# Substitutions in a minibinder for Replication factor A protein 3

The target was Replication factor A protein 3 from Scheffersomyces.

Target sequence: MNAMSIRVDATRLQQFQGKVVRVMGRCELFNTNDMRGKLESNGPIPIKSPSQILEAGKNYEIIGRIGSGDDLTVQVYTMTELSDDFNLEVAKKLVDFVHKVPELFYTT

Starting binder sequence: DKKVKKIVKIAYKAAKEIFKKNGEDDEEVLVYLLFLALALRFIQRMGQDDDDDDDDEEKFIKIINKAIKALGDVDPDDLIYMFKILFRP

The predicted pose of the binder on its target:
């Protein structure tokens, strides 16, 4: 079991700016000309994926670093495709849960 | 290890508190596995701090009570699904 990155959604990007995070969401769009796109994860998350293409309409779990300064774009380090029937609503509940019990899920 | 057994026992009691006994079905087992996973996570993290003492049980009790409160409205099907996410390969 790899060490778990901090699980976030769109509402938590600013709070964890500059950190490596884990996101589960649906790719809403991806432009192969600039390798940038958006995931839906309780709101929109801008992403850049320099070496890996995501497909719009597919579900993904990504690990990446949130940008610094005014740029909240997540640079994708790794991704795993989730099944088309993956329950992202329950995944949102999991994100809420882990942040209510931070002592178990990330260093503070 | 004695600490491990005590922590697992606390997690087991917490799982019983969350799951209302309707019989012995697959949902009850998976809720127990979720709370066991929380206990194992705590055990893994408590090894990071070598200034801990005999109060690791008290620390876990506080954490698990917080988790119970956070999960109070989540139904058993969603708890099971959350477990599957936590242990996806």
């Amino acid at each position: 079991m790899n060490a778990m990155s901090i699980r976030v959604d769109a509402t938590r990007l600013q709070q964890f700016q500059g950190k490596v995070v884990r996101v589960m969401g649906r790719c809403e769009l991806f432009n192969t000309n600039d390798m940038r796109g958006k995931l839906e994860s309780n709101g929109p998350i801008p992403i850049k994926s320099p070496s890996q293409i995501l497909e719009a309409g597919k579900n993904y779990e990504i690990i990446g670093r949130i940008g610094s300064g005014d740029d909240l774009t997540v640079q994708v380090y790794t991704m795993t495709e989730l099944s088309d029937d993956f329950n992202l609503e329950v995944a949102k509940k999991l994100v809420d849960f882990v942040h209510k019990v931070p002592e178990l899920f990330y260093t503070t | 290890d004695k600490k491990v057994k005590k922590i697992v026992k606390i997690a087991y009691k917490a799982a019983k508190e969350i799951f209302k006994k309707n019989g012995e079905d697959d949902e009850e087992v998976l809720v127990y596995l979720l709370f066991l996973a929380l206990a194992l996570r705590f055990i893994q993290r408590m090894g990071q701090d070598d200034d801990d003492d005999d109060d690791d049980e008290e620390k876990f009790i506080k954490i698990i009570n917080k988790a119970i409160k956070a999960l109070g409205d989540v139904d058993p099907d969603d708890l099971i699904y959350m477990f599957k996410i936590l242990f996806r390969p």

All structures and binding outcomes were predicted by computation, and none was measured.

## Asp78 to asparagine and Arg88 to tyrosine

Asparagine in place of the binder's Asp78, with tyrosine in place of Arg88, was predicted to make it less sticky toward the target. Position 78, in the fourth helix, still touched target Val90 but lost its salt bridge to target Lys93. Loop residue Tyr88 found no steady partner, and binder Tyr81 lost its hydrogen bond to target Asn87. Neither substitution could be blamed alone, and the starting design remained the incumbent.

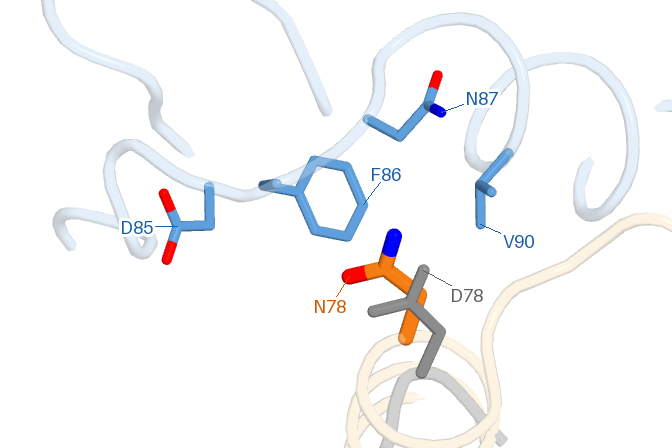
Asn78 in place of Asp78 near target Val90 and Asn87, with the old binder overlaid on the new pose (old side chain gray, new orange, target blue). Each close-up shows one of several predicted models, with close polar atoms joined by dashes; some don't hold up in repeat predictions, and the text doesn't count them.

## Phe42 to lysine and Ala67 to leucine

With lysine in place of Phe42 and leucine in place of Ala67, the design ranked above the incumbent in predicted binding. Lys42, in the second helix, stayed against target Leu104, while position 67, in the third, shifted from target Phe97 to Leu104. Binder Phe35 gained Phe97, and binder Arg41 left Leu104. Hydrophobic packing may have improved, though the individual contributions were unresolved. Both substitutions were carried forward.

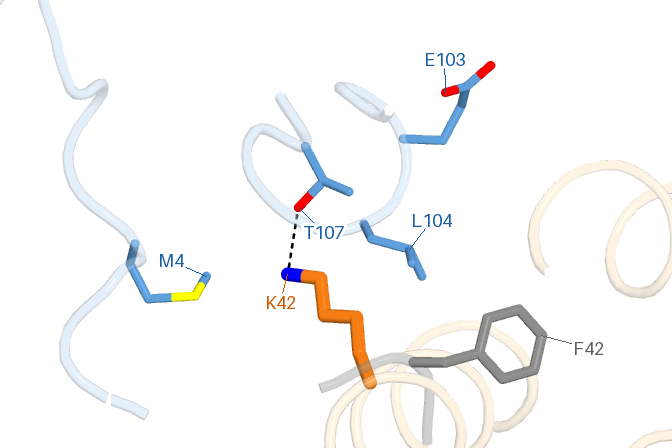
Lys42 in place of Phe42, with target Glu103, Leu104 and Thr107.

## Ala70 to leucine

With leucine in place of Ala70, in the third helix, predicted affinity slipped. Leucine retained target Phe97 and Lys100 and added Val101, but the salt bridge from binder Asp73 to Lys100 disappeared. The extra bulk may have disturbed that pairing, and alanine was kept.

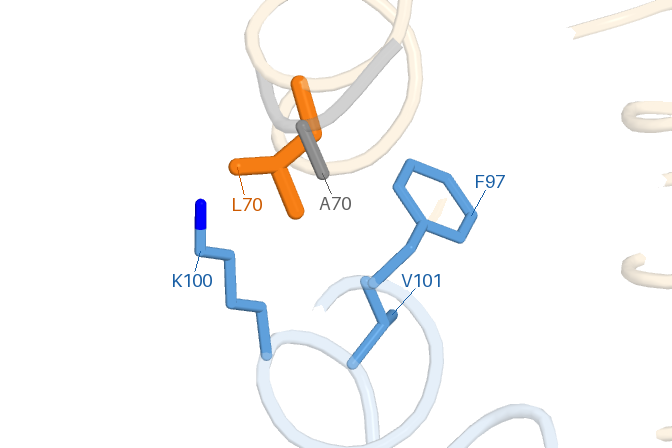
Leu70 in place of Ala70, with target Phe97, Lys100 and Val101.

## Arg88 to glutamate

Given glutamate in place of Arg88, the complex was expected to be about as stable as before. The incumbent's arginine formed a salt bridge with target Glu61, whereas glutamate had no lasting contact. This loop interaction apparently contributed little, and the incumbent stood.

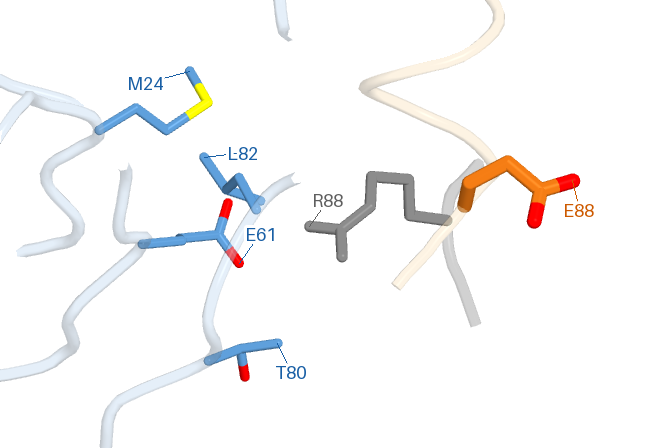
Glu88 in place of Arg88, with target Met24, Glu61 and Leu82.

## Ala70 to tryptophan

Relative to the incumbent, the design with tryptophan in place of Ala70 was predicted to bind far worse. Tryptophan touched target Phe97 but not Lys100. Binder Leu71 and Met82 both lost Phe97, and binder Asp73 lost its salt bridge, suggesting that the large ring pushed its neighbors away. It was discarded.

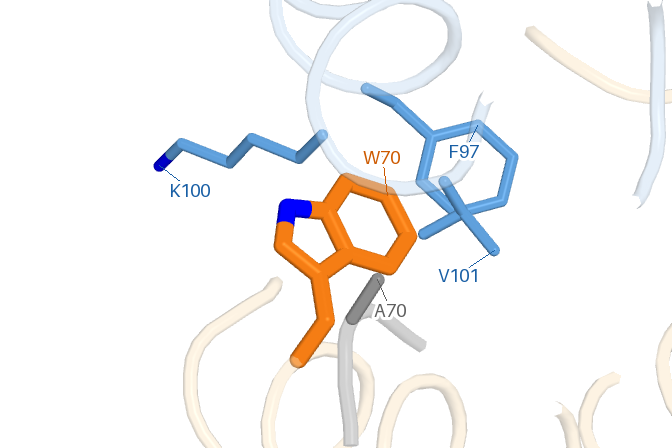
Trp70 in place of Ala70, with target Phe97, Lys100 and Val101.

## Leu86 to valine

Valine in place of Leu86, in the fourth helix, left the modelled binder less sticky. It still met target Leu94, but a backbone hydrogen bond to target Met1 was lost, and binder Arg88 came near the like-charged target Arg22. The shorter side chain may have seated this end of the helix less well, and leucine stayed.

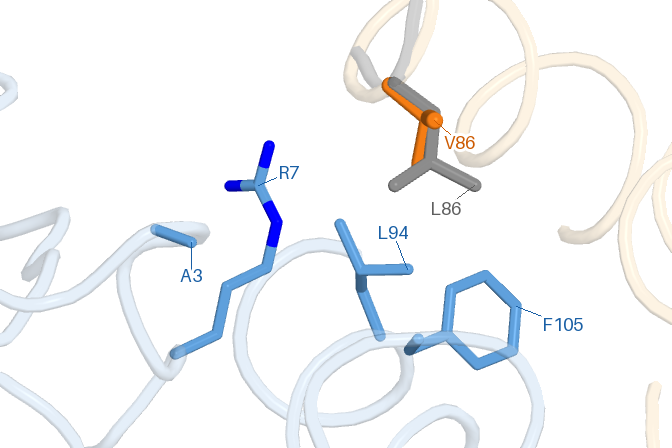
Val86 in place of Leu86, with target Leu94 and Phe105.

## Leu86 to histidine

Histidine in place of Leu86 also ranked below the incumbent in computed binding and was dropped. It touched target Phe105 instead of Leu94 and likewise lost the bond to Met1. Leucine's combination of length and hydrophobicity seemed to suit this nonpolar patch better than either replacement.

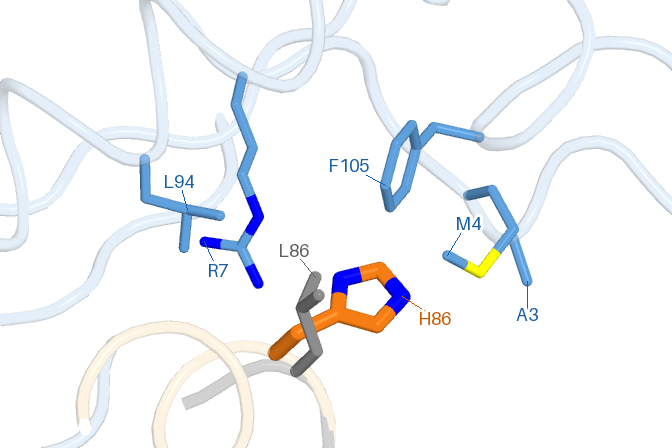
His86 in place of Leu86, with target Met4, Leu94 and Phe105.

## Gln44 to arginine and Ala70 to leucine

When arginine in place of Gln44 accompanied leucine in place of Ala70, predicted affinity fell. Position 44, in the second helix, had no steady target contact in either form. Leu70 again reached target Val101 while binder Asp73 lost target Lys100. Leucine alone had already fared worse, so it was the likelier cause. Neither substitution was kept.

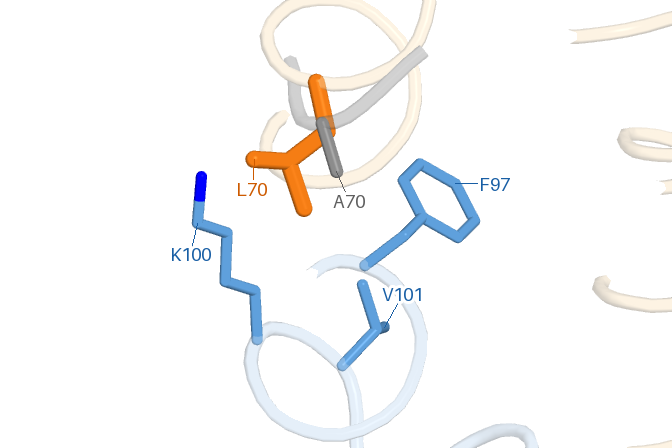
Leu70 in place of Ala70, with target Phe97, Lys100 and Val101.

## Ala39 to tyrosine and Ile43 to methionine

With tyrosine in place of Ala39 and methionine in place of Ile43, both in the second helix, the complex was expected to be less stable. Tyr39 lay against target Leu104 as alanine had, while Met43 lacked even isoleucine's glancing contact with it. These small differences did not explain the decline, and the pair was discarded.

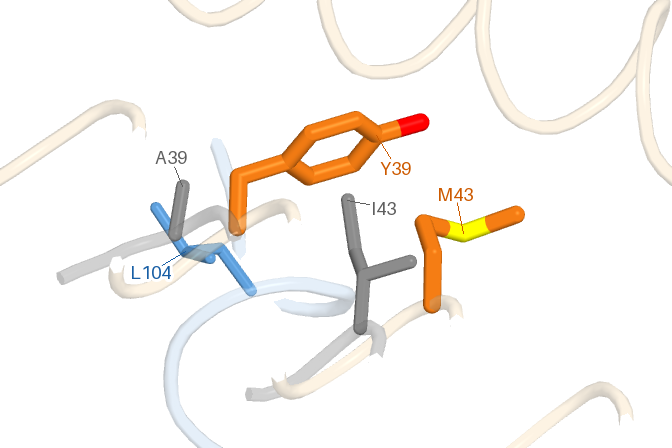
Tyr39 and Met43 in place of Ala39 and Ile43, with target Leu104.

## Lys66 to phenylalanine and Leu67 to methionine

Phenylalanine in place of Lys66, with methionine in place of Leu67, was predicted to bind far worse than the incumbent, which was retained. Lys66 had touched target Val101 and formed a salt bridge with target Glu103, and Leu67 had met target Leu104. Phenylalanine could not supply that charge, but the new complex could not be modelled reliably, leaving its contacts and the cause uncertain.

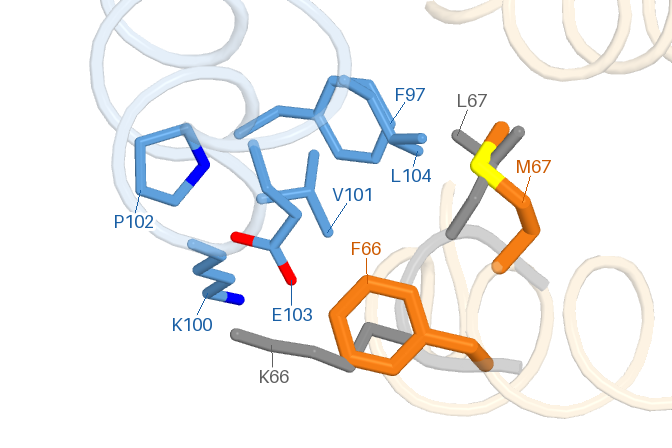
Phe66 and Met67 in place of Lys66 and Leu67, with target Val101, Glu103 and Leu104.

## Ala70 to lysine

Lysine in place of Ala70 made the binder far less sticky in the prediction and was not adopted. It lost target Phe97 and placed a positive charge beside target Lys100, whose salt bridge to binder Asp73 again vanished. Repulsion may have compounded the crowding suspected with leucine and tryptophan.

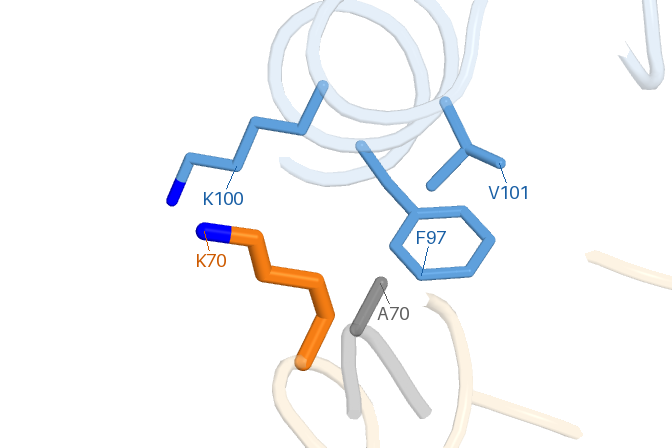
Lys70 in place of Ala70, with target Phe97, Lys100 and Val101.

## Val74 to tyrosine

Tyrosine in place of Val74, in the loop after the third helix, outranked the incumbent in predicted binding. Valine had only grazed target Phe97. Tyrosine rested against target Lys93 and Phe97 and formed hydrogen bonds to the Phe97 backbone and to target Lys100. A ring bearing a hydroxyl appeared well suited to this partly polar surface, and the design became the incumbent.

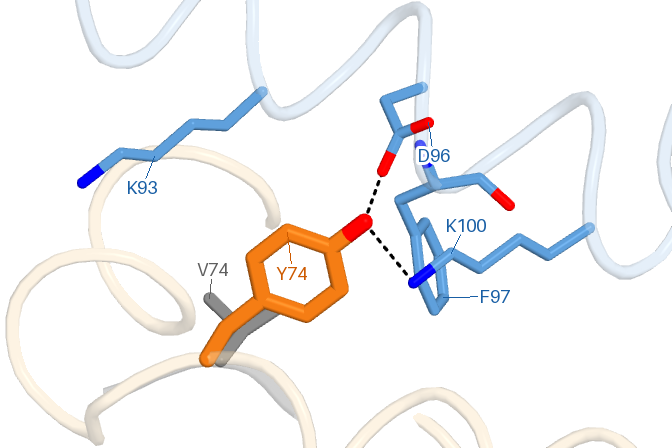
Tyr74 in place of Val74, with target Lys93, Asp96, Phe97 and Lys100.

## Asp73 to glutamate

With glutamate in place of Asp73, in the third helix, predicted affinity was essentially preserved. The longer side chain kept the salt bridge to target Lys100 and also lay along that residue. Either acid seemed adequate, and aspartate stayed.

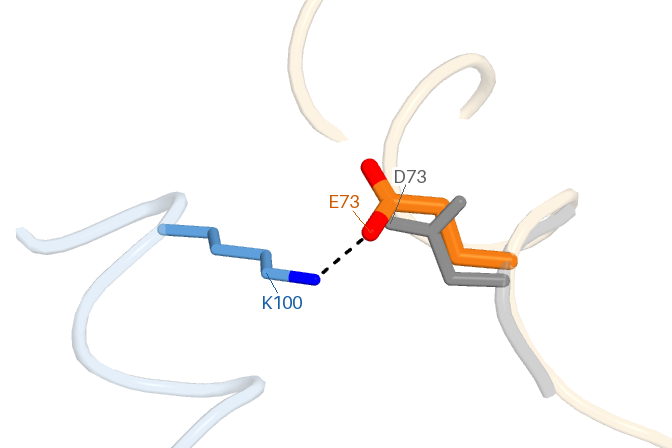
Glu73 in place of Asp73, with target Lys100.

## Tyr74 to leucine

Given leucine in place of Tyr74, the complex was expected to be far less stable. Leucine still touched target Lys93 and Phe97 but could not make tyrosine's hydrogen bonds. Nonpolar contact alone thus seemed insufficient, although the loss of the aromatic ring may also have mattered. Tyrosine was kept.

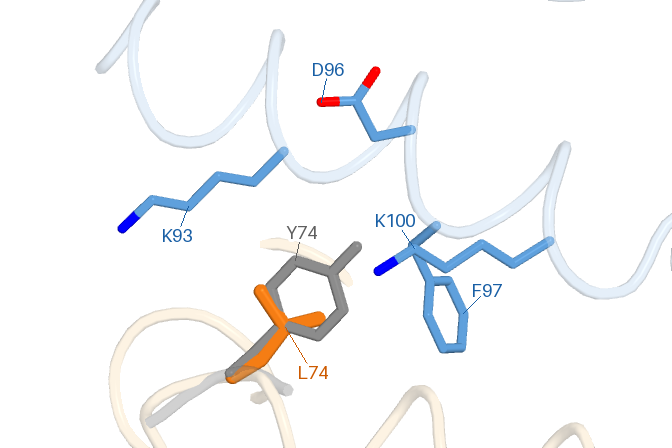
Leu74 in place of Tyr74, with target Lys93, Asp96, Phe97 and Lys100.

## Phe35 to isoleucine

Relative to the incumbent, isoleucine in place of Phe35 was predicted to weaken binding. Phenylalanine had extended from the second helix to target Phe97, whereas isoleucine, presumably too short, held no steady contact. The substitution was dropped.

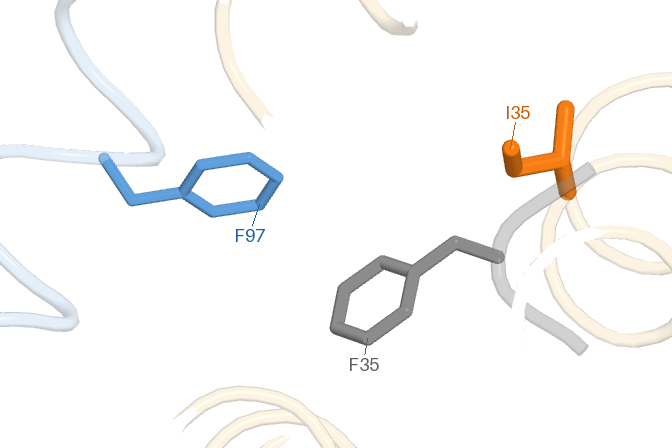
Ile35 in place of Phe35, with target Phe97.

## Ile63 to methionine

Methionine in place of Ile63, in the third helix, rendered the modelled binder stickier. Both residues touched target Glu103 and Leu104. Binder Lys42 gained a hydrogen bond to the backbone of target Thr107, while binder Ala39 lost Leu104. The flexible, unbranched side chain may have allowed a better local fit, and it was carried forward.

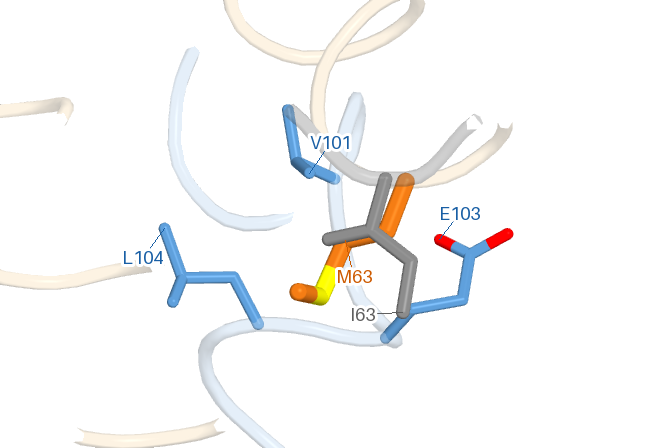
Met63 in place of Ile63, with target Val101, Glu103 and Leu104.

## Ala70 to leucine, with Tyr74 and Met63 present

Leucine in place of Ala70 ranked far below this incumbent in predicted binding. It again added target Val101 at the expense of the salt bridge between binder Asp73 and target Lys100. Binder Tyr74 also lost target Lys93, and binder Lys42 lost its bond to target Thr107. With more interactions to disturb, bulk seemed costlier, and alanine remained.

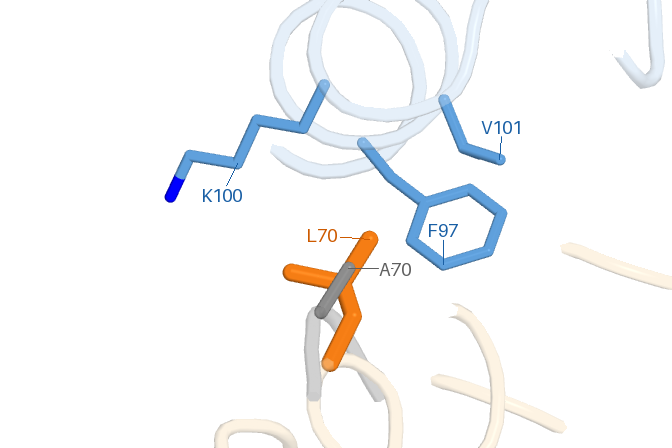
Leu70 in place of Ala70, with target Phe97, Lys100 and Val101.

## Leu34 to phenylalanine

With phenylalanine in place of Leu34, in the second helix, predicted affinity declined. Neither residue touched the target steadily, so the contacts offered no explanation. The incumbent was unchanged.

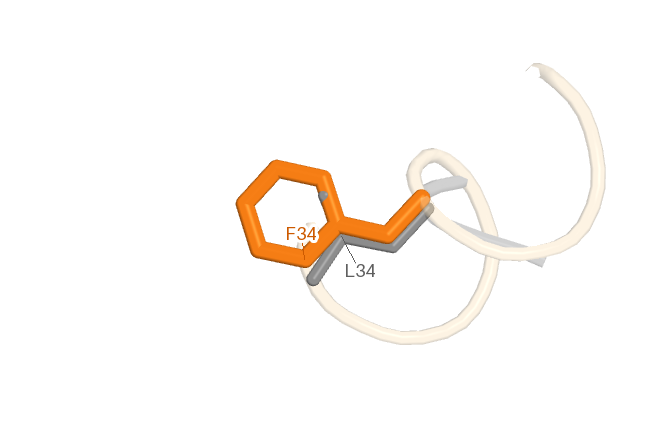
Phe34 in place of Leu34, with no target residue near enough to be drawn.

## The resulting design

The best design carried Lys42, Met63, Leu67 and Tyr74. Its interface was modelled with confidence, and it was predicted to bind far better than the starting design.

Final binder sequence: DKKVKKIVKIAYKAAKEIFKKNGEDDEEVLVYLLFLALALRKIQRMGQDDDDDDDDEEKFIKMINKLIKALGDYDPDDLIYMFKILFRP

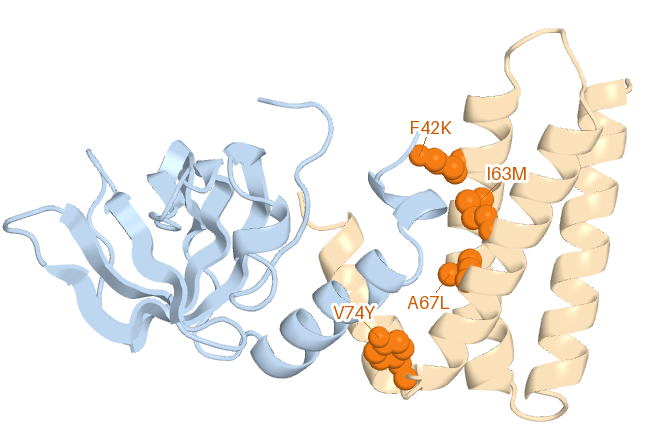
The final complex, with the target pale blue, the binder pale orange and the substituted side chains as orange spheres.

## What the predictions favored

The modelled interface centered on the target's nonpolar Leu94, Phe97 and Leu104. Binder Phe35, Leu67, Leu71 and Met82 surrounded Phe97, while Lys42, Met63 and Leu67 met Leu104, and Met82, Ile85 and Leu86 covered Leu94. Among the residues tried, the predictions favored phenylalanine at binder position 35, methionine at 63, leucine at 86, and the pairing of Lys42 with Leu67.

Around this patch, they favored tyrosine at binder position 74, for both packing and hydrogen bonding, and either acid at 73, facing target Lys100. Binder Lys66 and Asp78 complemented target Glu103 and Lys93, although each was replaced only alongside another substitution. The positive charge at binder position 88 appeared dispensable.

The predictions argued against shorter or more polar residues at the nonpolar contacts of binder positions 35 and 86, and against an aliphatic residue at 74. Above all, they favored keeping alanine at binder position 70, where every larger residue tried cost the salt bridge to target Lys100 and lowered predicted binding.